Interviewer: The target is a transcriptional regulator domain protein from the Acinetobacter calcoaceticus/baumannii complex.

Target sequence: MGSLYEYFKNKEEIYDAMNHYFVSEILDMIKELTPTILELELEPVIEMIFYTFSDLLKKNNDRYLTVLRYAGELQYDKYIPKIEQALMEVIMKYMMHNPKYLKINNLPVITYICINSGIFNVARHLILPNPFISFDEMVQGLTTMIMSYINTEMAKSEDQS

Starting minibinder: SEEDLADLAPMAKGLASVNRTIILLAEDEADDEEEDEDIEEARELIEELEELISRIEEADDEDDEEELEEEFEDLFDRMWDAADRILSRR

The predicted pose of the binder on its target:
């Protein structure tokens, strides 16, 4: 009775520690990318974030994928907001560094939608055992969607001038 | 000059919106009282910017434009510095 309870408690603690470490590596990745992305055009920024994350997963021999698939849903609400916040902060800094985008109406709303769409699609793609689209196809689709949204909003602000 | 003034208000509103978002993100994680000084400065700068936006929207054409642009550039730099301090501590 007590040993079975202790077994599951210890396993949960191990998965929680692994998820915490994984999120910490993602946050460090975002911080390390920030100086480079501030100087890039937006489309390369989007792609750099996705592919640097992909490289992070490959570097760790897919250990994080295993943890995410078996325990990640229980931890989703705990860790995803930290990643969302870090990405929101970097993109807000990017917009201040690239002020041509400041004329876009409701820029924080657009950024929130795009970031959460990206996080959700990546999380879904990682969890599915046999995704019907490749990671590259997903990234290209998301990049096109985000750039189309931004370009449409830029065109609206120019037409009102 | 009239075109430049027409662009200034949207840019100033965007700057205010971005910096309000930064403050909200920082406050959501703030358990540390030391971060209050940078956040309070950012709030004061947003208030100053909102007053500038009102003046931009009420402004006549060319006579006001240069003064308002100089004030916006000064505020932009000060807000950039405050936002950088808030975000760099994360």
């Amino acid at each position: 009775m007590g040993s079975l309870y202790e077994y599951f408690k210890n396993k949960e603690e191990i998965y929680d520690a692994m998820n915490h470490y994984f999120v910490s590596e993602i946050l460090d990745m975002i911080k390390e990318l920030t100086p480079t992305i501030l100087e890039l055009e937006l489309e390369p920024v989007i792609e750099m974030i996705f592919y640097t994350f992909s490289d992070l997963l490959k570097k760790n021999n897919d250990r994080y994928l295993t943890v995410l698939r078996y325990a990640g849903e229980l931890q989703y609400d705990k860790y995803i907001p930290k990643i969302e916040q870090a990405l929101m902060e970097v993109i807000m800094k990017y917009m201040m560094h690239n002020p041509k985008y400041l004329k876009i109406n409701n820029l924080p709303v657009i950024t929130y939608i795009c970031i959460n769409s990206g996080i959700f699609n990546v999380a879904r793609h990682l969890i599915l055992p046999n995704p019907f689209i490749s990671f590259d196809e997903m990234v290209q689709g998301l990049t096109t969607m985000i750039m189309s949204y931004i370009n449409t909003e830029m065109a609206k602000s120019e037409d009102q001038s | 000059s009239e075109e430049d003034l027409a662009d200034l208000a949207p840019m100033a509103k965007g700057l205010a919106s971005v910096n309000r978002t930064i403050i909200l993100l920082a406050e959501d994680e703030a358990d540390d009282e030391e971060e209050d000084e940078d956040i309070e400065e950012a709030r004061e700068l947003i208030e100053e910017l909102e007053e500038l936006i009102s003046r931009i929207e009420e402004a006549d054409d060319e006579d006001d434009e240069e003064e308002l642009e100089e004030e916006f550039e000064d505020l932009f730099d000060r807000m950039w510095d405050a936002a950088d301090r808030i975000l760099s501590r994360r």

Designer: Every structure and binding effect here is computed rather than measured.

Interviewer: In the binder's first helix, Leu15 touches the target's Met96 and Leu102, and Val18 touches Met92 and Met96. Phe76, in its third helix, meets Met96 and Pro99. If I introduce L15H+V18A+F76N, does predicted binding go down?

Designer: Yes, it drops sharply, and no reliable bound arrangement emerges. Together these replacements probably strip too much nonpolar surface from around the target's Met96. The starting design remains the incumbent, our best so far.

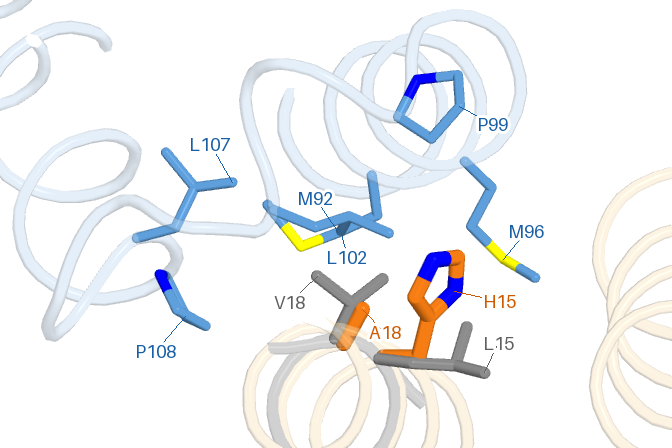
V18A and L15H overlaid on the incumbent's pose near target Met92, Met96 and Leu102, with old side chains gray, new ones orange and target residues blue. Only one of the repeated predictions is pictured each time, with dashes for its possible hydrogen bonds; the text goes by what most predictions agree on, which may be fewer bonds.

Interviewer: The binder's Ile22, in the first helix, rests against the target's Met92. Is I22V a gain-of-affinity substitution?

Designer: No, it greatly reduces predicted affinity, and the binder's placement becomes uncertain. Valine is just one carbon smaller, so the contact with Met92 seems to need isoleucine's full reach.

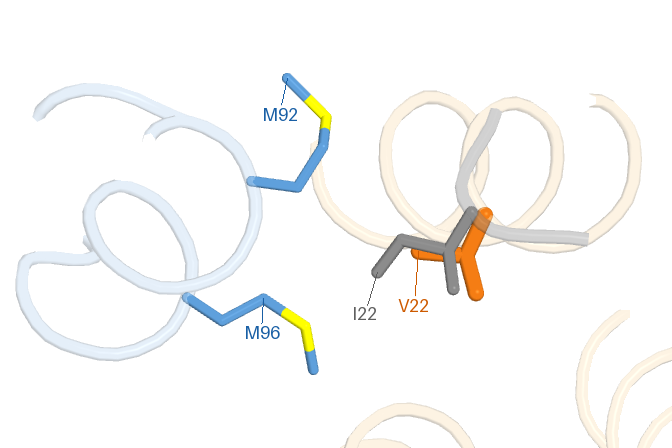
I22V beside target Met92 and Met96.

Interviewer: The binder's Asp7, early in the first helix, touches the target's Lys103 and hydrogen-bonds to Ser161. Leu15 meets Met96 and Leu102, while the binder's terminal Arg90 grazes Lys31 and Glu89. How's binding affected by D7V+L15I+R90V?

Designer: Very negatively, in the prediction, with no convincing complex. Valine cannot make aspartate's side-chain hydrogen bond, and isoleucine branches closer to the backbone than leucine. Either could matter, but this step doesn't separate the replacements.

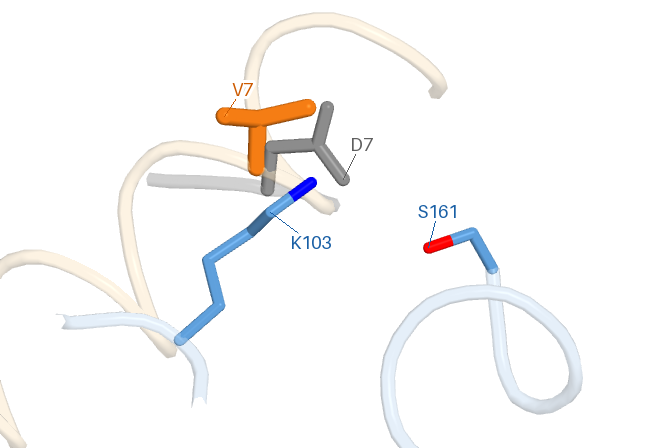
D7V overlaid on the incumbent's pose near target Lys103 and Ser161.

Interviewer: Like Asp7, the binder's Met11 touches the target's Lys103, and it also reaches Pro99. I'd welcome your opinion on whether D7Y+M11S pushes predicted affinity up or down.

Designer: Down, a long way, and the docking is unresolved. Losing the negative charge near Lys103 may hurt, though tyrosine's bulk or serine's short reach could contribute.

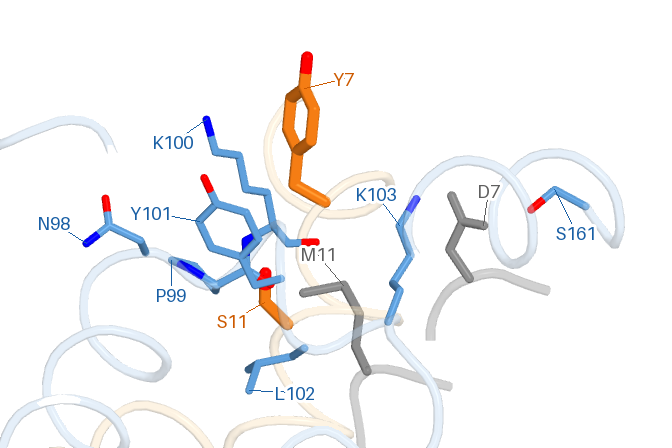
D7Y and M11S overlaid on the incumbent's pose near target Pro99, Lys103 and Ser161.

Interviewer: What's the verdict on D7K alone, at that same binder position beside the target's Lys103 and Ser161?

Designer: Strongly unfavourable, with much weaker predicted binding and no dependable pose. This isolates position 7. A positive side chain replaces a negative one next to the target's lysine, so repulsion is a plausible cause.

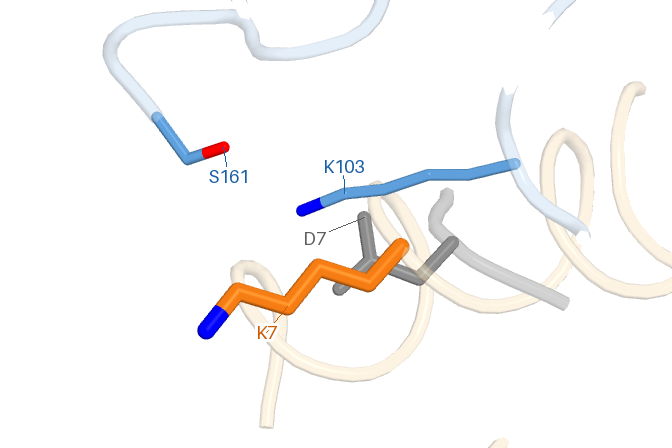
D7K beside target Lys103 and Ser161.

Interviewer: I'm deciding whether to order V18M+R90S. The binder's Val18 lies against the target's Met92 and Met96, and Arg90 skims Lys31 and Glu89. Does the variant bind better or worse than the incumbent?

Designer: Worse; predicted binding drops, though less steeply than in the earlier steps. The complex is again uncertain. Methionine keeps the nonpolar character but may be too long for valine's space, and I can't exclude a cost from losing the arginine.

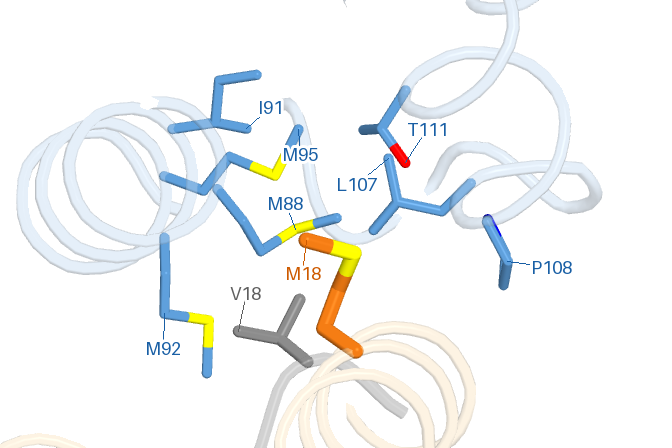
V18M near target Met88, Met92, Leu107 and Pro108.

Interviewer: The binder's Leu87, in the third helix, leans on the target's Glu89 and Lys93. Asp7 still meets Lys103 and Ser161, and Arg90 brushes Lys31 and Glu89. If I introduce D7N+L87E+R90L, does binding go down?

Designer: Yes, it's predicted to fall heavily, without a trustworthy pose. Adding an acid near the target's Glu89 while removing a nearby arginine may create repulsion. Asparagine also removes the charge at position 7, so the cause is ambiguous.

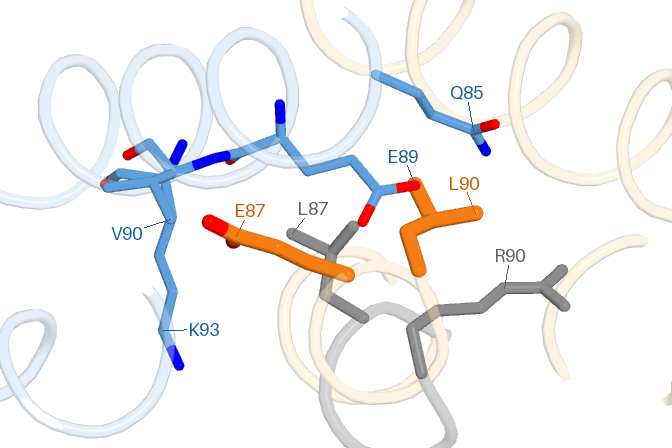
L87E and R90L overlaid on the incumbent's pose near target Glu89 and Lys93.

Interviewer: The binder's Leu25, in the first helix, touches the target's Gln85, Met88 and Glu89, with a backbone hydrogen bond to Gln85. In the third helix, Asp84 forms a salt bridge with Lys93, and Leu87 meets Glu89 and Lys93. Is L25S+D84W+L87K a gain in affinity?

Designer: No, predicted affinity is far lower, and no clear binding mode appears. Serine gives up most of leucine's nonpolar surface, tryptophan cannot form the salt bridge, and the new lysine may repel the target's Lys93. Any of those could contribute.

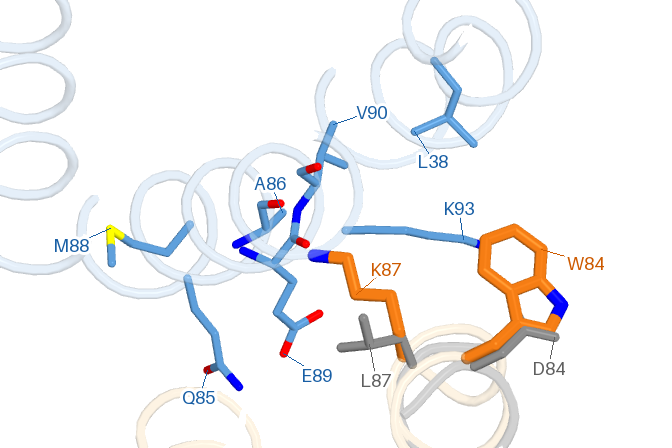
L87K and D84W overlaid on the incumbent's pose near target Glu89 and Lys93.

Interviewer: Back to the binder's Val18, against the target's Met92 and Met96. How's binding affected by V18I alone?

Designer: Negatively, by a large predicted margin, and the pose is doubtful. A single added carbon is enough. With the alanine and methionine variants also losing, albeit alongside other replacements, I infer a snug site that suits valine's size.

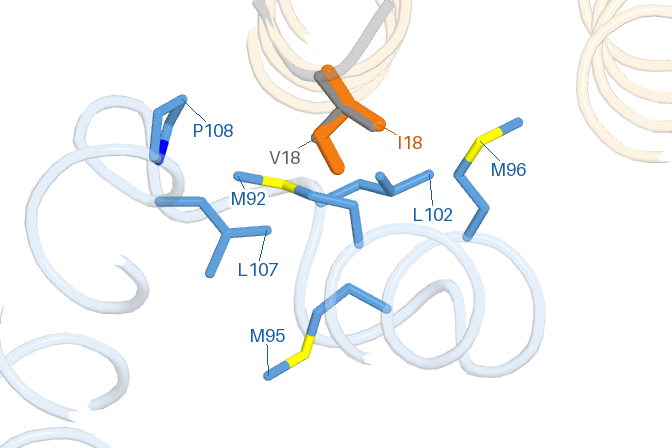
V18I among target Met92, Met95, Met96 and Leu102.

Interviewer: The binder's Leu25 covers the target's Gln85, Met88 and Glu89, while Arg90 only brushes Lys31 and Glu89. Would you expect L25A+R90M to push affinity up or down?

Designer: Well down, in the prediction, with no settled complex. Both variants that shrink Leu25 fare badly, which suggests its bulk matters, although neither changes it alone.

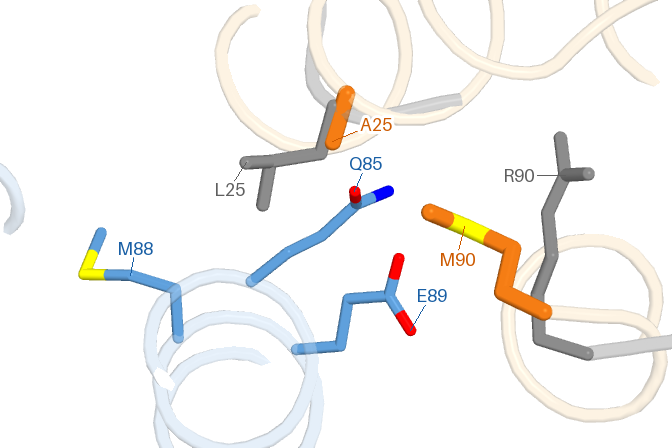
L25A and R90M overlaid on the incumbent's pose near target Gln85, Met88 and Glu89.

Interviewer: Asp61 sits in a binder loop and makes no consistent contact with the target. What's the verdict on D61T?

Designer: Neutral. Predicted binding is essentially unchanged, probably because threonine also stays clear of the target. The binder's Arg90 now rests against the target's Glu89, without evident benefit. We keep the starting design.

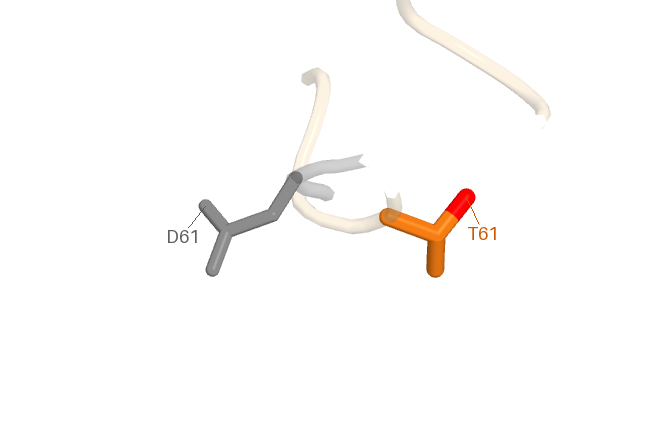
D61T, with no target residue close enough to draw.

Interviewer: Along the binder's first helix, Gly14 grazes the target's Leu102, and Thr21 touches Met92 and Pro108. Glu29 touches and hydrogen-bonds to Gln85, close to the like-charged Glu89. If I order G14V+T21S+E29Q, should it bind better or worse?

Designer: Much worse, by prediction, and its position on the target is unclear. Valine may crowd Leu102, while serine lacks threonine's methyl group for nonpolar contact. Any charge relief from glutamine is hidden in the combination.

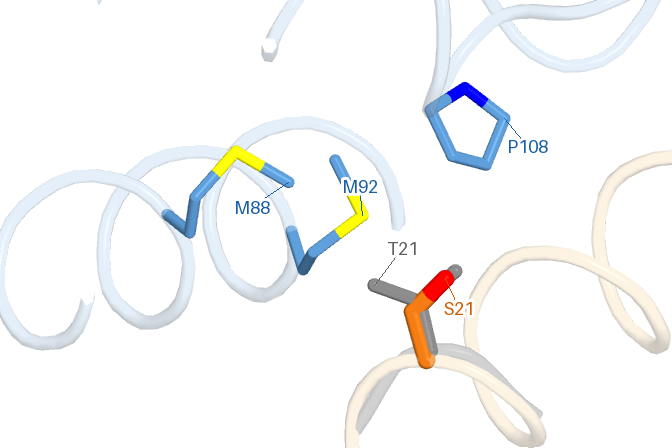
T21S overlaid on the incumbent's pose near target Met88, Met92 and Pro108.

Interviewer: The binder's Phe76 lies against the target's Met96 and Pro99. If I introduce F76Y, does binding go down?

Designer: No, predicted binding goes up. Tyr76 still touches Met96 and adds a hydrogen bond to its backbone. The gain probably comes from pairing a ring with a well-placed hydroxyl; the asparagine tried earlier is polar but lacks that ring and reach. This variant becomes the incumbent.

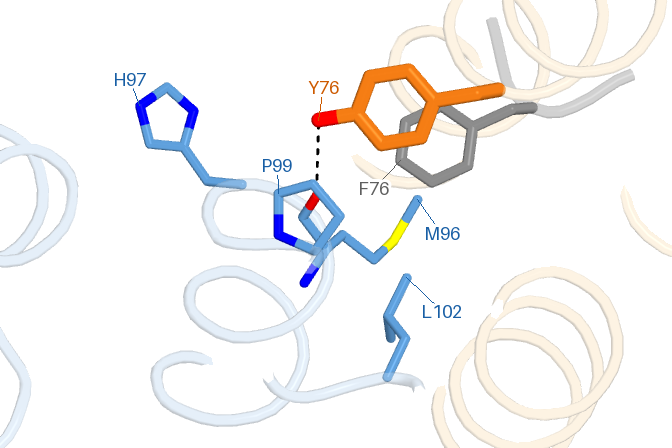
F76Y beside target Met96, His97, Pro99 and Leu102.

Interviewer: In that incumbent's first helix, Asn19 touches the target's Met96, and Glu29 hydrogen-bonds to Gln85 near Glu89. Is N19T+E29D a gain-of-affinity pair?

Designer: Yes, predicted affinity improves. Yet Thr19 only skims Met96, and Asp29 makes just slight contact with Gln85, so added contact doesn't explain it. The shorter acid may ease repulsion from the target's Glu89, but neither replacement is tested alone. Both carry forward with Tyr76.

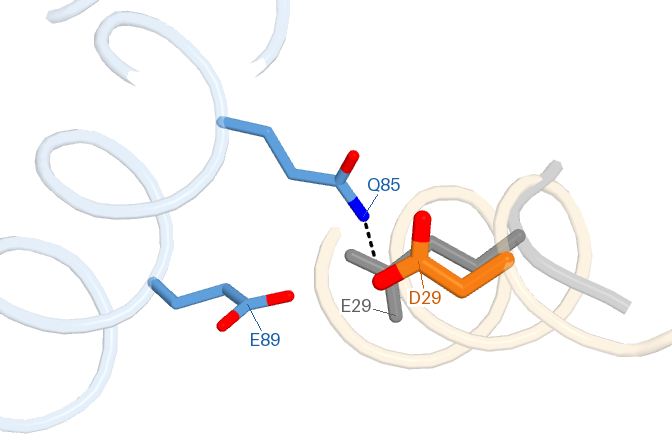
E29D near target Gln85 and Glu89.

Interviewer: The binder's Met11 touches the target's Pro99 and Lys103, and Asp28, in the first helix, grazes Gln85. Trp80, in the third, now spans Lys93, Met96 and His97. How's binding affected by M11E+D28I+W80V?

Designer: Positively, in the prediction. Ile28 settles against Gln85, Val80 keeps contact with Met96 and His97, and the binder's Asp84 gains a hydrogen bond to His97. There are losses too: Glu11 only brushes Pro99, Leu102 and Lys103, the binder's Ala83 leaves Met96, and Asp7 loses its contact with Lys103, including a salt bridge present in the preceding model. Removing the large tryptophan may let the third helix sit better, but the credit belongs to the set. All three enter the incumbent.

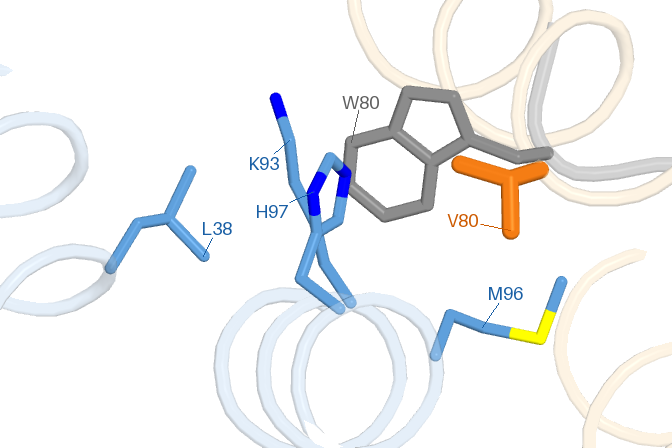
W80V near target Lys93, Met96 and His97.

Interviewer: Now the binder's Ala6, in the first helix, touches the target's Ser161, and Asp7 hydrogen-bonds to it. Arg90 lies against Glu89 in a salt bridge, and makes a backbone hydrogen bond with Lys31. What's your opinion on A6P+D7E+R90Q: affinity up or down?

Designer: Neither direction, the prediction suggests. Pro6 has no regular target contact, Glu7 only grazes Ser161, and Gln90 keeps touching Glu89 without the salt bridge or the bond to Lys31. Those peripheral interactions appear dispensable here. Glutamate also preserves the negative charge at position 7, which may help explain the tolerance. The incumbent stays.

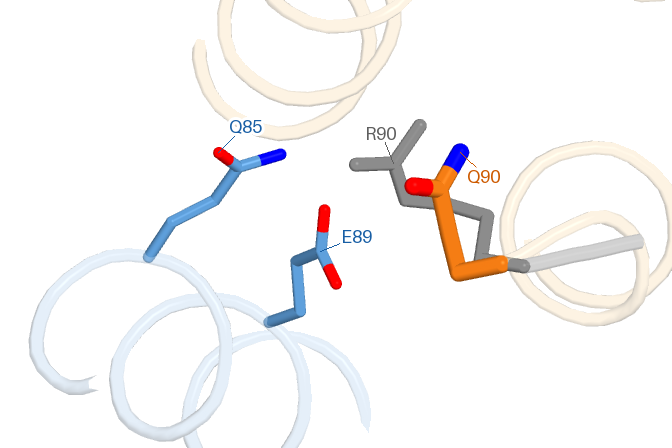
R90Q near target Gln85 and Glu89.

Interviewer: Which design comes out best overall?

Designer: The one carrying M11E+N19T+D28I+E29D+F76Y+W80V. It is predicted to bind far better than the start, with a confidently modelled interface.

Final sequence: SEEDLADLAPEAKGLASVTRTIILLAEIDADDEEEDEDIEEARELIEELEELISRIEEADDEDDEEELEEEFEDLYDRMVDAADRILSRR

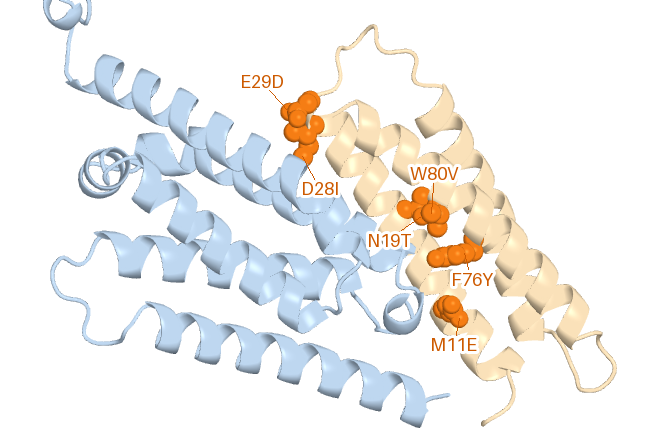
The final complex, with the target pale blue, the binder pale orange and side chains that differ from the start as orange spheres.

Interviewer: What does this target want from a binder?

Designer: The predictions favour a closely fitted nonpolar surface against the target's Met88, Met92, Met96, Leu102 and Pro108. The binder's first helix supplies it through Leu15, Val18, Thr21, Ile22 and Leu25. The evidence is clearest at positions 18 and 22, where adding a carbon to the first or removing one from the second is very costly.

In the binder's third helix, they favour tyrosine at 76, which in the final model hydrogen-bonds to the target's Met96 backbone and touches Pro99. Compact Val80 and hydrogen-bonding Asp84 suit the target's His97, while Leu87 rests on Glu89 and Lys93. The binder's Ile28 and Asp29 engage Gln85, the latter through a hydrogen bond in the final model. Support for these positions, apart from 76, comes only from combined replacements.

Finally, the predictions favour keeping an acid at binder position 7. Avoid lysine there, be wary of shrinking Leu25 or charging position 87, and above all avoid resizing Val18 and Ile22, however conservative the replacement looks.